# Reading a minibinder's interface with a Kingella DMP19 protein

The surface the binder covers is a largely nonpolar stretch formed by several helices and a loop near the target's C-terminus, with charged residues along its edges. The target is the DNA mimic protein DMP19 C-terminal domain-containing protein from Kingella, possibly one domain of it. The binder is a 73-residue minibinder that meets it with two helices.

Target sequence: MEHKIAAERVNRLFTHCLEQLEQHAATTSPRLSGAQNALLAYLRLDKIAEDEGFAMLIALGYGEELLCDQFAEQLATWGVPVLPDIVLQARGLYRELGAAIGQHGDAATVREAFPQFAVVDEWYFMECEEIFLKVYNYVRGHFDEFVGLLDFQDA

Starting binder: MSKEEALEELEEFAEEVEEEFKEMIKARKKKADDDDDDDDEEEEELEELIFLFFKFLLLIDILKMLLEAELNR

Predicted structure:
């Protein structure tokens, strides 16, 4: 019980930081490198896929941004396993079903209405820990590619 | 919030996450020593929480490094 409460606090902190990063990126996106944009994309995808699933990711409006060839290619360039294939398979589903998904709903409702995404959801669940460790190791080993990502102005 | 204030907040939260992680490691060690219950579901839930906290420690580490780089520019 106490560990679950602590996990919720940490998750809320990370969610808040991610939202501020994305607000900053929205004002400076033309200046961010492909590597910087891919890290932001990975963090957003990971958060949504773990919490809500790929159909909800599309319902939230991230289909074009996250389920794209450029993101998959960047991850593959980093040597990140499996996720490039997951992204491309989810992109195929997005092309087929994205218009029908279209609107916000809660995750359970969207998941039930579009069971086609169960395969990529389960695939990501099985692989997400290895994927995260590879992304982390890449960022640590190539830190200079990511400098400037948190260059926000003092208020 | 300034970059310095953001870094201080991340350091404080990192300490809290590290303490919870240490407590979960102690709990895992106690369960391994007291193997009277064949309840694999509790063990799996504890392992999932342990990885969740480990993941957040690594993400905080990346965020701290990025903020420190900005403070030195």

All structures here are modelled, and every effect on binding is a prediction rather than a measurement. Each trial makes substitutions in the current lead, which at first is the starting binder.

## Trial 1: Positions 70 and 73

If Glu70 to Lys and Arg73 to Glu were the only differences from the current lead, would predicted binding remain the same?

Result: No, it is predicted to decrease, and both are dropped. Near the binder's C-terminus, Glu70 hydrogen-bonds to the backbone of target Gly148 but lies beside the like-charged Asp151, while Arg73 grazes target Val147 and Gly148. Lysine might seem a better partner for aspartate, yet the variant cannot be placed reliably. Either charge reversal could be responsible.

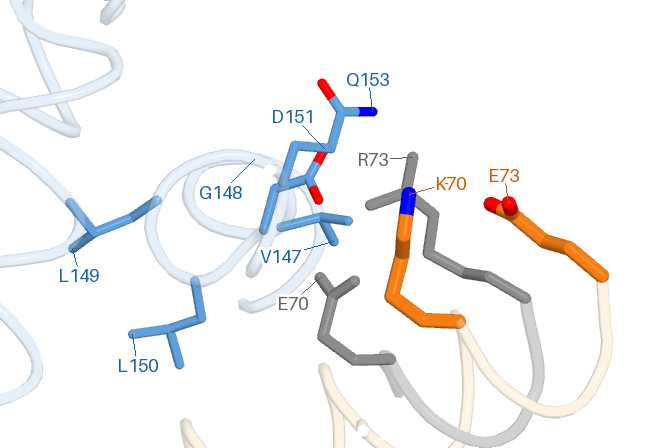
Glu70 to Lys and Arg73 to Glu near target Val147, Gly148 and Asp151, with old side chains gray, new ones orange and target residues blue. Here and below, any dashes link polar atoms that lie close in one sampled model; the text counts only contacts that most of the models share.

## Trial 2: Positions 3 and 16

Is modelled binding increased, decreased or unchanged by Lys3 to Leu with Glu16 to Leu?

Result: Decreased in the model, so the current lead stays. In the binder's first helix, Lys3 forms a salt bridge with target Asp151 and rests on Phe152, while Glu16 pairs with target Arg9. Leucine can make neither bridge, which may explain why no dependable complex emerges.

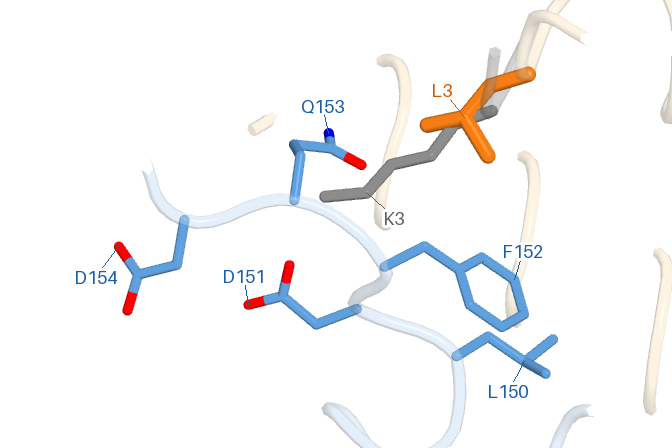
Lys3 to Leu near target Asp151 and Phe152.

## Trial 3: Position 56

Does Phe56 to Leu raise, lower or preserve predicted binding?

Result: It raises predicted binding greatly and is carried forward. In the binder's second helix, Phe56 lies against target Val10 and Phe14; leucine keeps both and adds target Leu13. Elsewhere, binder Phe54 gains target Leu133, while Leu59 loses target Phe132 and Glu16 loses its salt bridge. A smaller, still nonpolar side chain may let the helix settle more comfortably.

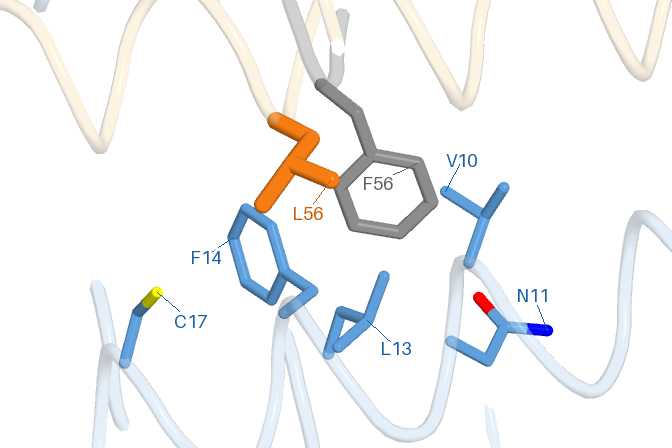
Phe56 to Leu beside target Val10, Leu13 and Phe14.

## Trial 4: Position 59

How does the Leu59 to Lys variant stack up against the current lead on predicted binding?

Result: Far behind in the prediction, and it is discarded. Binder Leu59, midway along the contacts of the second helix, nestles against target Phe14 and Cys17. With lysine, the model finds no convincing arrangement, probably because burying a charge among nonpolar groups is costly.

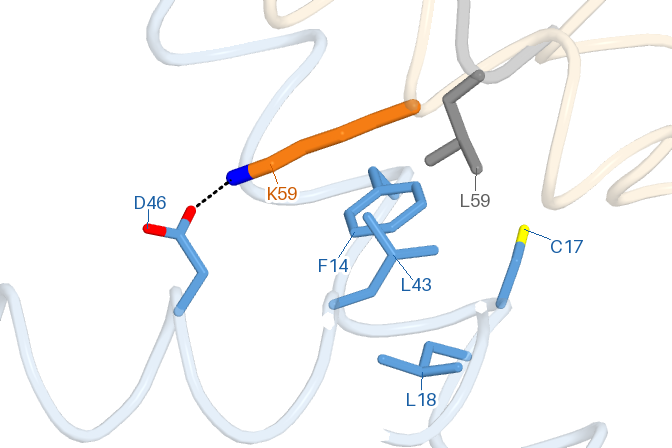
Leu59 to Lys near target Phe14, Cys17 and Leu43.

## Trial 5: Positions 46 and 67

In the model, do Leu46 to Ile and Leu67 to Lys tighten or loosen the complex?

Result: They greatly loosen the modelled complex, and neither is kept. Along the binder's second helix, Leu46 touches target His3 and Leu67 touches target Phe152. The variant's position is uncertain. Putting a charge against the aromatic ring is a plausible cause, although isoleucine's different branching may also matter.

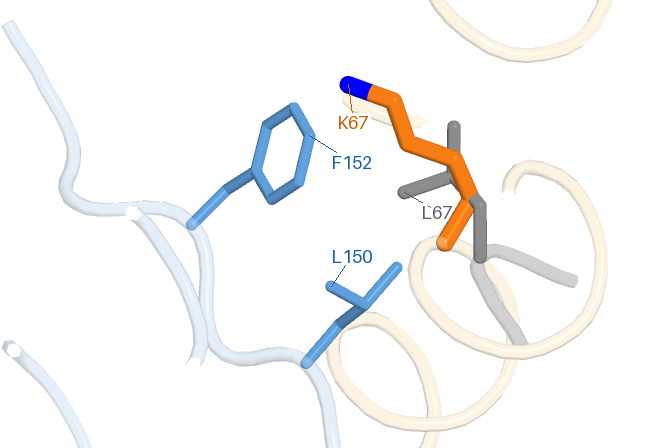
Leu67 to Lys near target Leu150 and Phe152, with the variant overlaid on the earlier pose.

## Trial 6: Positions 6 and 61

With Ala6 to Pro and Asp61 to Val as the only changes, would predicted binding remain the same?

Result: No, it is predicted to fall sharply, so both are dropped. Binder Ala6 sits against target Phe152, while binder Asp61 hydrogen-bonds to target Tyr136 and forms a salt bridge with Arg140. Proline disrupts helices, and valine can make neither polar interaction. Either could explain the lack of a trustworthy complex.

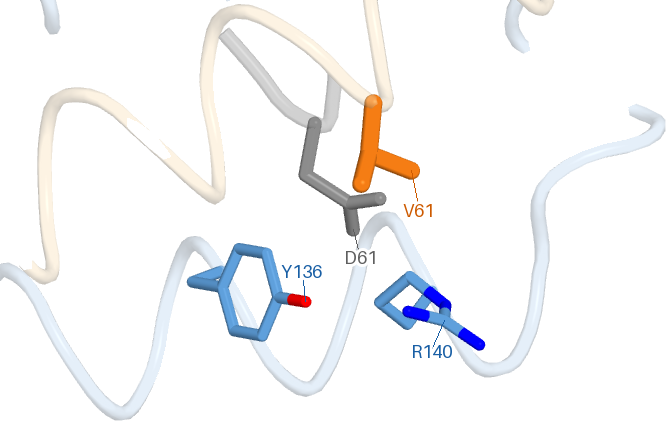
Asp61 to Val near target Tyr136 and Arg140, with the variant overlaid on the earlier pose.

## Trial 7: Positions 49 and 58

Is modelled binding increased, decreased or unchanged by Leu49 to Phe with Leu58 to Phe?

Result: Greatly decreased in the model, and the current lead stands. In the binder's second helix, Leu49 fits against target His3, Ala6 and Ala7, and Leu58 against target Phe132 and Tyr136. The variant does not dock convincingly, suggesting that at least one site lacks room for a ring.

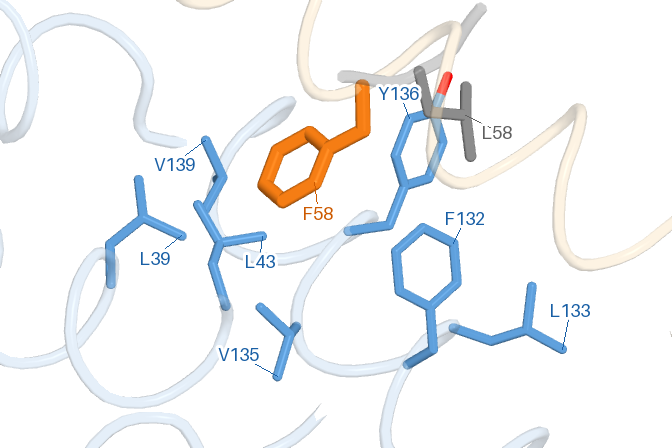
Leu58 to Phe near target Phe132 and Tyr136.

## Trial 8: Positions 2 and 3

Do Ser2 to Thr and Lys3 to Ala raise, lower or preserve predicted binding?

Result: They raise predicted binding, and both are kept. At the binder's N-terminus, Ser2 has no consistent partner, whereas threonine brushes target Phe152. Alanine retains the contact Lys3 makes with that ring; in the current lead, the lysine already lacks its salt bridge. Binder Leu59 also gains target Leu43, while Leu52 loses target Val10. Compact side chains may suit this corner, but the credit cannot be divided.

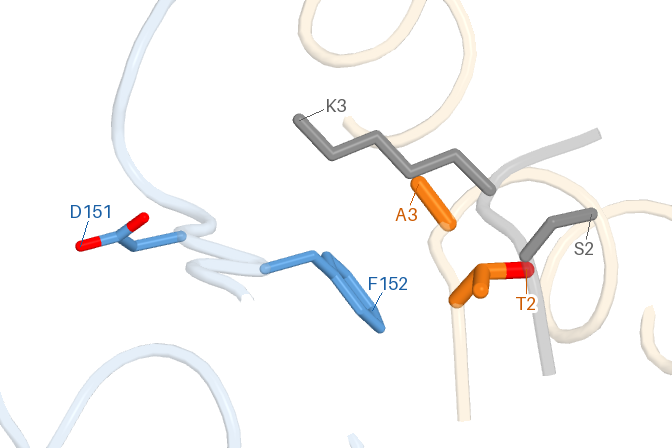
Ser2 to Thr and Lys3 to Ala near target Asp151 and Phe152.

## Trial 9: Position 42

How does the Glu42 to Leu variant compare with the current lead on predicted binding?

Result: Behind it in the prediction, so Glu42 stays. This second-helix binder residue only skims target His3. Leucine makes fuller contact, and binder Leu52 regains target Val10. These contacts do not explain the decline, but they show that extra packing need not help.

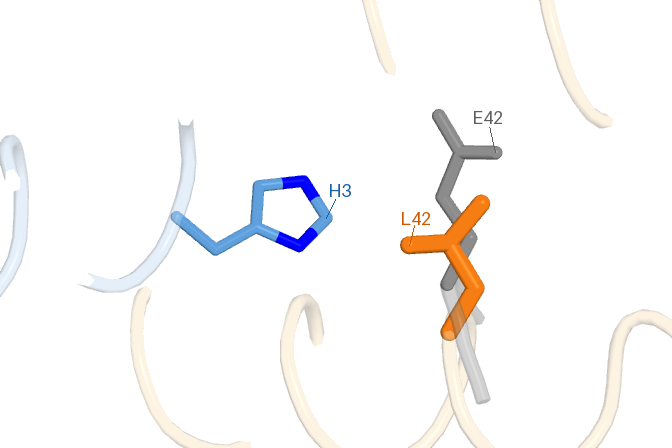
Glu42 to Leu beside target His3.

## Trial 10: Position 62

In the model, does Ile62 to Asp tighten or loosen the complex?

Result: It loosens the modelled complex markedly and is rejected. Binder Ile62 presses from the second helix onto target Tyr136 and Val139. Aspartate leaves the placement unresolved, probably because it trades nonpolar packing for a charge that is hard to bury.

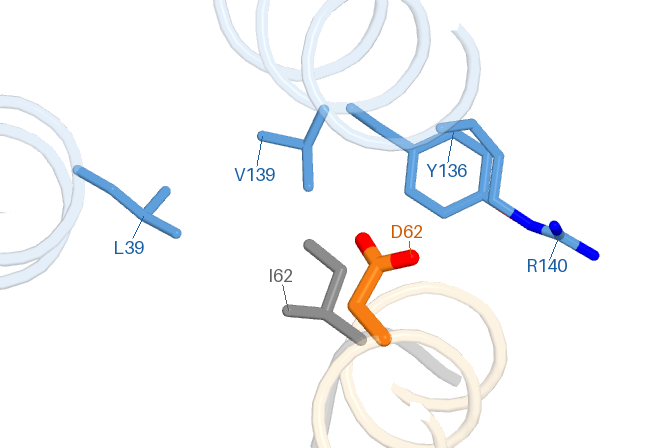
Ile62 to Asp near target Tyr136 and Val139, with the variant overlaid on the earlier pose.

## Trial 11: Position 13

If Phe13 to Thr were the only difference from the current lead, would predicted binding remain the same?

Result: No, it is predicted to increase, and Thr13 joins the current lead. In the binder's first helix, Phe13 touches target Leu13 and Cys17; threonine keeps only Leu13. The ring may be bulkier than this spot needs, though the contacts alone do not explain the gain.

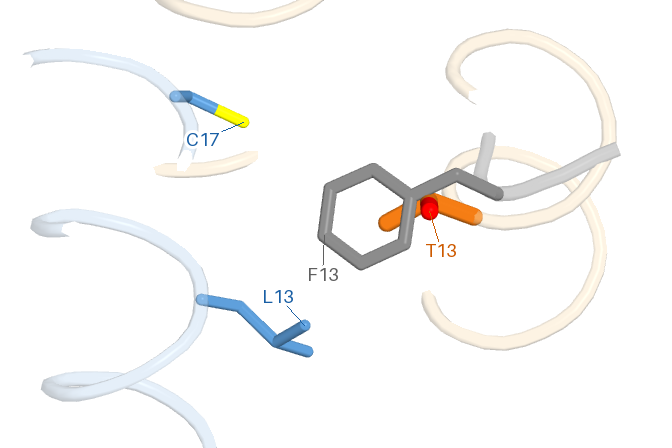
Phe13 to Thr beside target Leu13 and Cys17.

## Trial 12: Positions 63 and 67

Is modelled binding increased, decreased or unchanged by Leu63 to Ala with Leu67 to Val?

Result: Increased in the model, and both are carried forward. Late in the binder's second helix, Leu63 leans on target Cys17 and Leu21, which alanine only grazes. Valine keeps Leu67's contact with target Phe152 but gives up Leu150. Binder Glu9 gains a hydrogen bond to target His16, and binder Ala69 gains target Phe143. Together, the smaller nonpolar side chains may let both helices sit better.

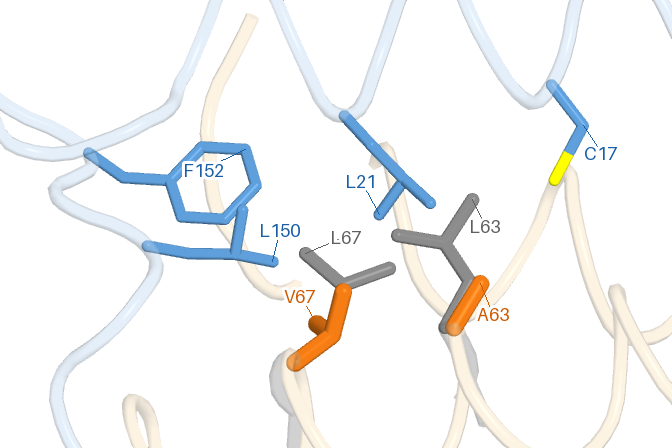
Leu63 to Ala and Leu67 to Val near target Cys17, Leu21, Leu150 and Phe152.

## Trial 13: Positions 59 and 70

Do Leu59 to Lys and Glu70 to Ala raise, lower or preserve predicted binding?

Result: They lower predicted binding steeply and are dropped. Binder Leu59 now contacts target Phe14, Cys17 and Leu43. Alanine at binder position 70 removes a negative charge beside target Asp151, but no reliable complex forms in the model. The lysine could account for this, as trial 4 suggests.

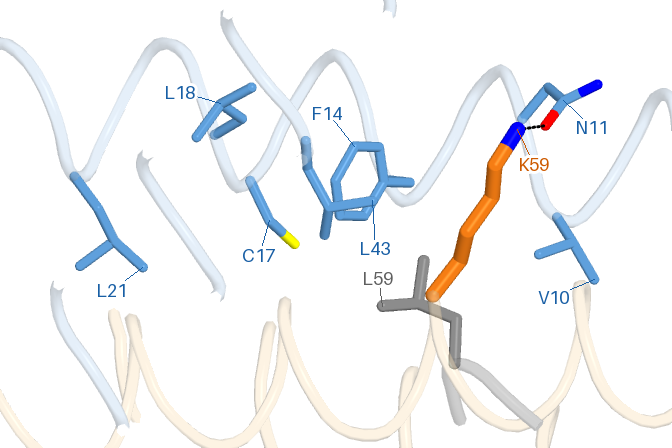
Leu59 to Lys near target Phe14, Cys17 and Leu43.

## Trial 14: Position 70

How does the Glu70 to Gln variant stack up against the current lead on predicted binding?

Result: Roughly level in the prediction, so Glu70 stays. The binder's glutamine removes the like-charge pairing with target Asp151, rests against Asp151 and Phe152, and hydrogen-bonds to the Phe152 backbone. These attractive-looking changes may count for little because water weakens polar interactions at an interface's rim.

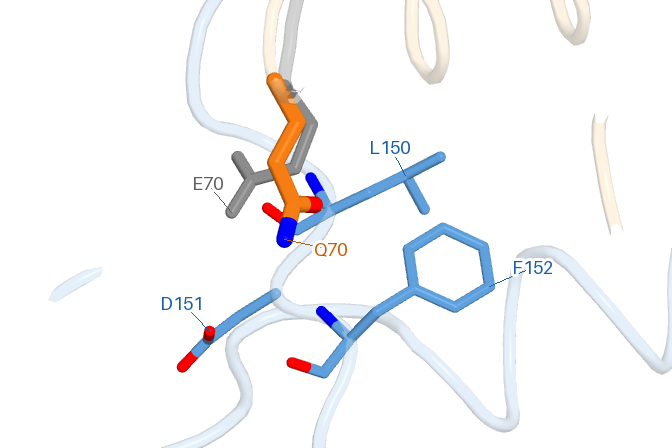
Glu70 to Gln beside target Asp151 and Phe152.

## Trial 15: Position 59

In the model, does Leu59 to Val tighten or loosen the complex?

Result: It loosens the modelled complex considerably and is not kept. Valine still touches target Phe14 and Cys17 but no longer reaches Leu43. The binder shifts, its Asp61 losing packing against target Tyr136 and its Ala69 leaving target Phe143 and Val147. Taken with the lysine result, this suggests the site needs both nonpolar character and leucine's reach.

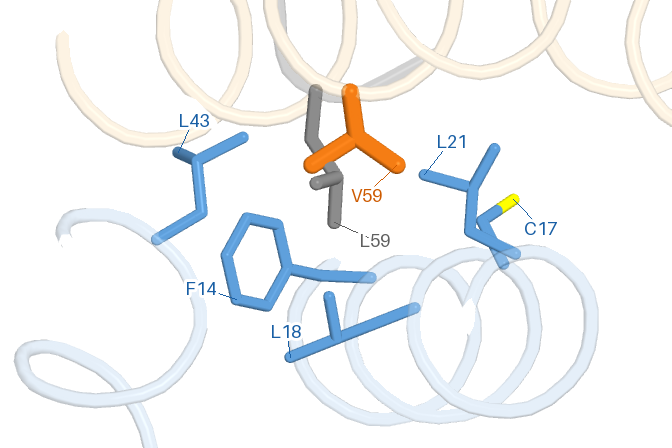
Leu59 to Val near target Phe14, Cys17 and Leu43, with the old binder overlaid on the new pose.

## Trial 16: Positions 59 and 66

With Leu59 to Lys and Leu66 to Phe as the only changes, would predicted binding remain the same?

Result: No, it is predicted to drop sharply, and both are discarded. Binder Leu66 sits among target Phe143, Phe146, Leu149 and Leu150. A ring might crowd that pocket, but lysine against target Phe14 and Cys17 could alone explain the variant's uncertain placement.

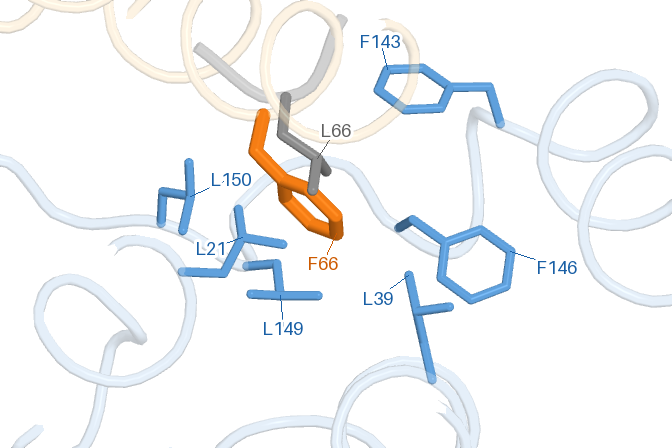
Leu66 to Phe among target Phe143, Phe146, Leu149 and Leu150, with the variant overlaid on the earlier pose.

## Trial 17: Positions 16 and 59

Is modelled binding increased, decreased or unchanged by Glu16 to Leu with Leu59 to Lys?

Result: Greatly decreased in the model, leaving the current lead in place. Binder Glu16 again pairs with target Arg9 in the lead, and leucine cannot. The variant finds no credible fit, but with lysine at binder position 59, this says little about the salt bridge.

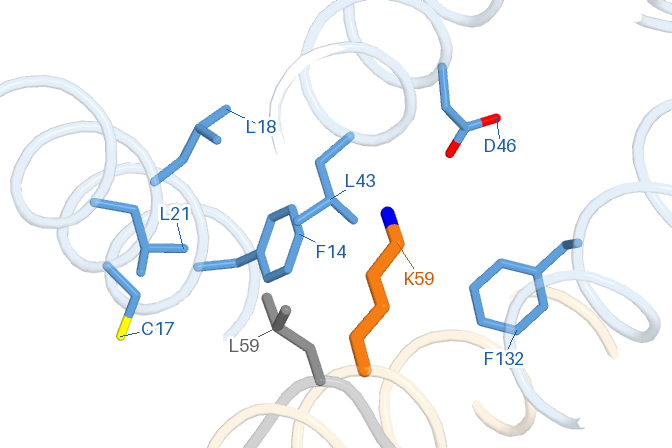
Leu59 to Lys near target Phe14, Cys17 and Leu43.

## Trial 18: Positions 16 and 24

Do Glu16 to Leu and Met24 to Asp raise, lower or preserve predicted binding?

Result: They lower predicted binding substantially and are dropped. The model cannot settle on a complex. Binder Met24 has no lasting target contact in the lead, so losing Glu16's bridge to target Arg9 is a tempting explanation. However, aspartate could also destabilize the binder's first helix.

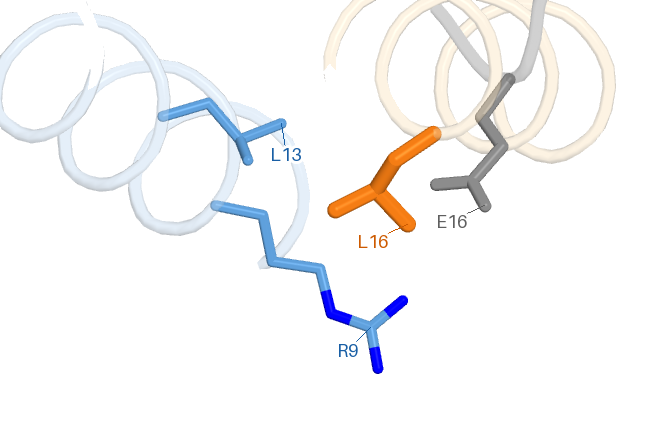
Glu16 to Leu near target Arg9 and Leu13.

## Trial 19: Positions 66 and 73

How does the variant with Leu66 to Thr and Arg73 to Phe compare with the current lead on predicted binding?

Result: Far behind in the prediction, and neither is kept. Binder Arg73 only brushes target Gly148, whereas Leu66 fills the nonpolar pocket by target Phe143 and Phe146. The smaller, more polar threonine is the likelier reason no dependable fit appears, though it is not tested alone.

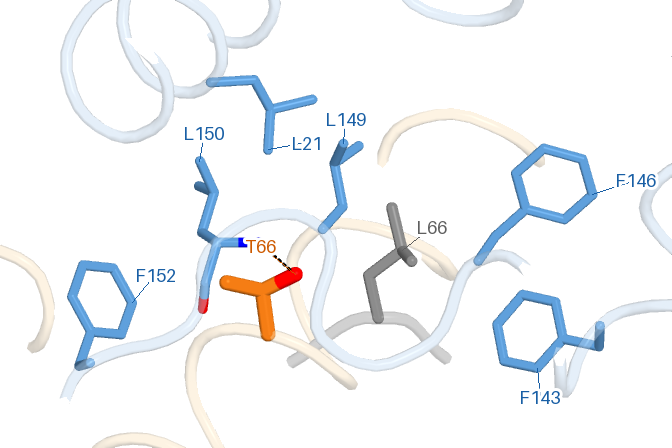
Leu66 to Thr among target Phe143, Phe146, Leu149 and Leu150.

## What this target wants from a binder

The best design comes from trial 12 and is predicted to bind far better than the start, with a confidently modelled interface. It carries Ser2 to Thr, Lys3 to Ala, Phe13 to Thr, Phe56 to Leu, Leu63 to Ala and Leu67 to Val.

Final binder: MTAEEALEELEETAEEVEEEFKEMIKARKKKADDDDDDDDEEEEELEELIFLFFKLLLLIDIAKMLVEAELNR

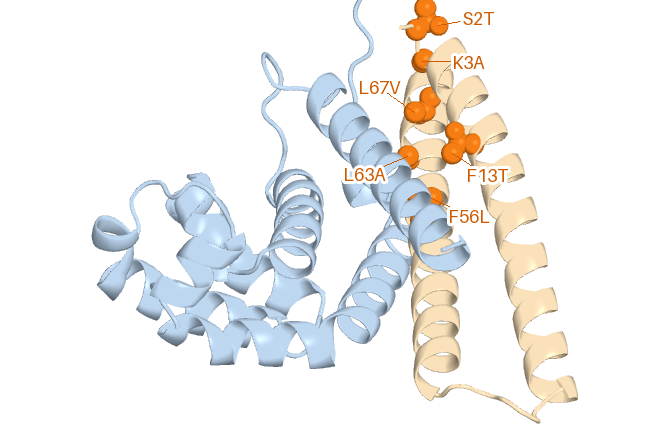
The whole final complex, with the target pale blue, the binder pale orange and side chains that differ from the start as orange spheres.

The predictions favor medium-sized aliphatic side chains along the binder's second helix. The clearest cases are Leu56 against target Val10, Leu13 and Phe14; Leu59 reaching target Phe14, Cys17 and Leu43; and Ile62 against target Tyr136 and Val139. Paired substitutions more tentatively support keeping binder Leu49, Leu58 and Leu66. Around this core, the predictions favor compact residues: threonine at binder position 13, Thr2 with Ala3, and Ala63 with Val67.

Charged partners flank the core in the model: binder Lys55 with target Asp46 and Glu50, binder Asp61 with target Tyr136 and Arg140, and binder Glu16 and Glu20 with target Arg9. Keeping them is prudent, although none is tested alone.

The predictions disfavor charge at binder positions 59 and 62, a shorter side chain at 59 and an aromatic ring at 56. Added contacts at the rim, as at binder positions 42 and 70, bring no predicted gain.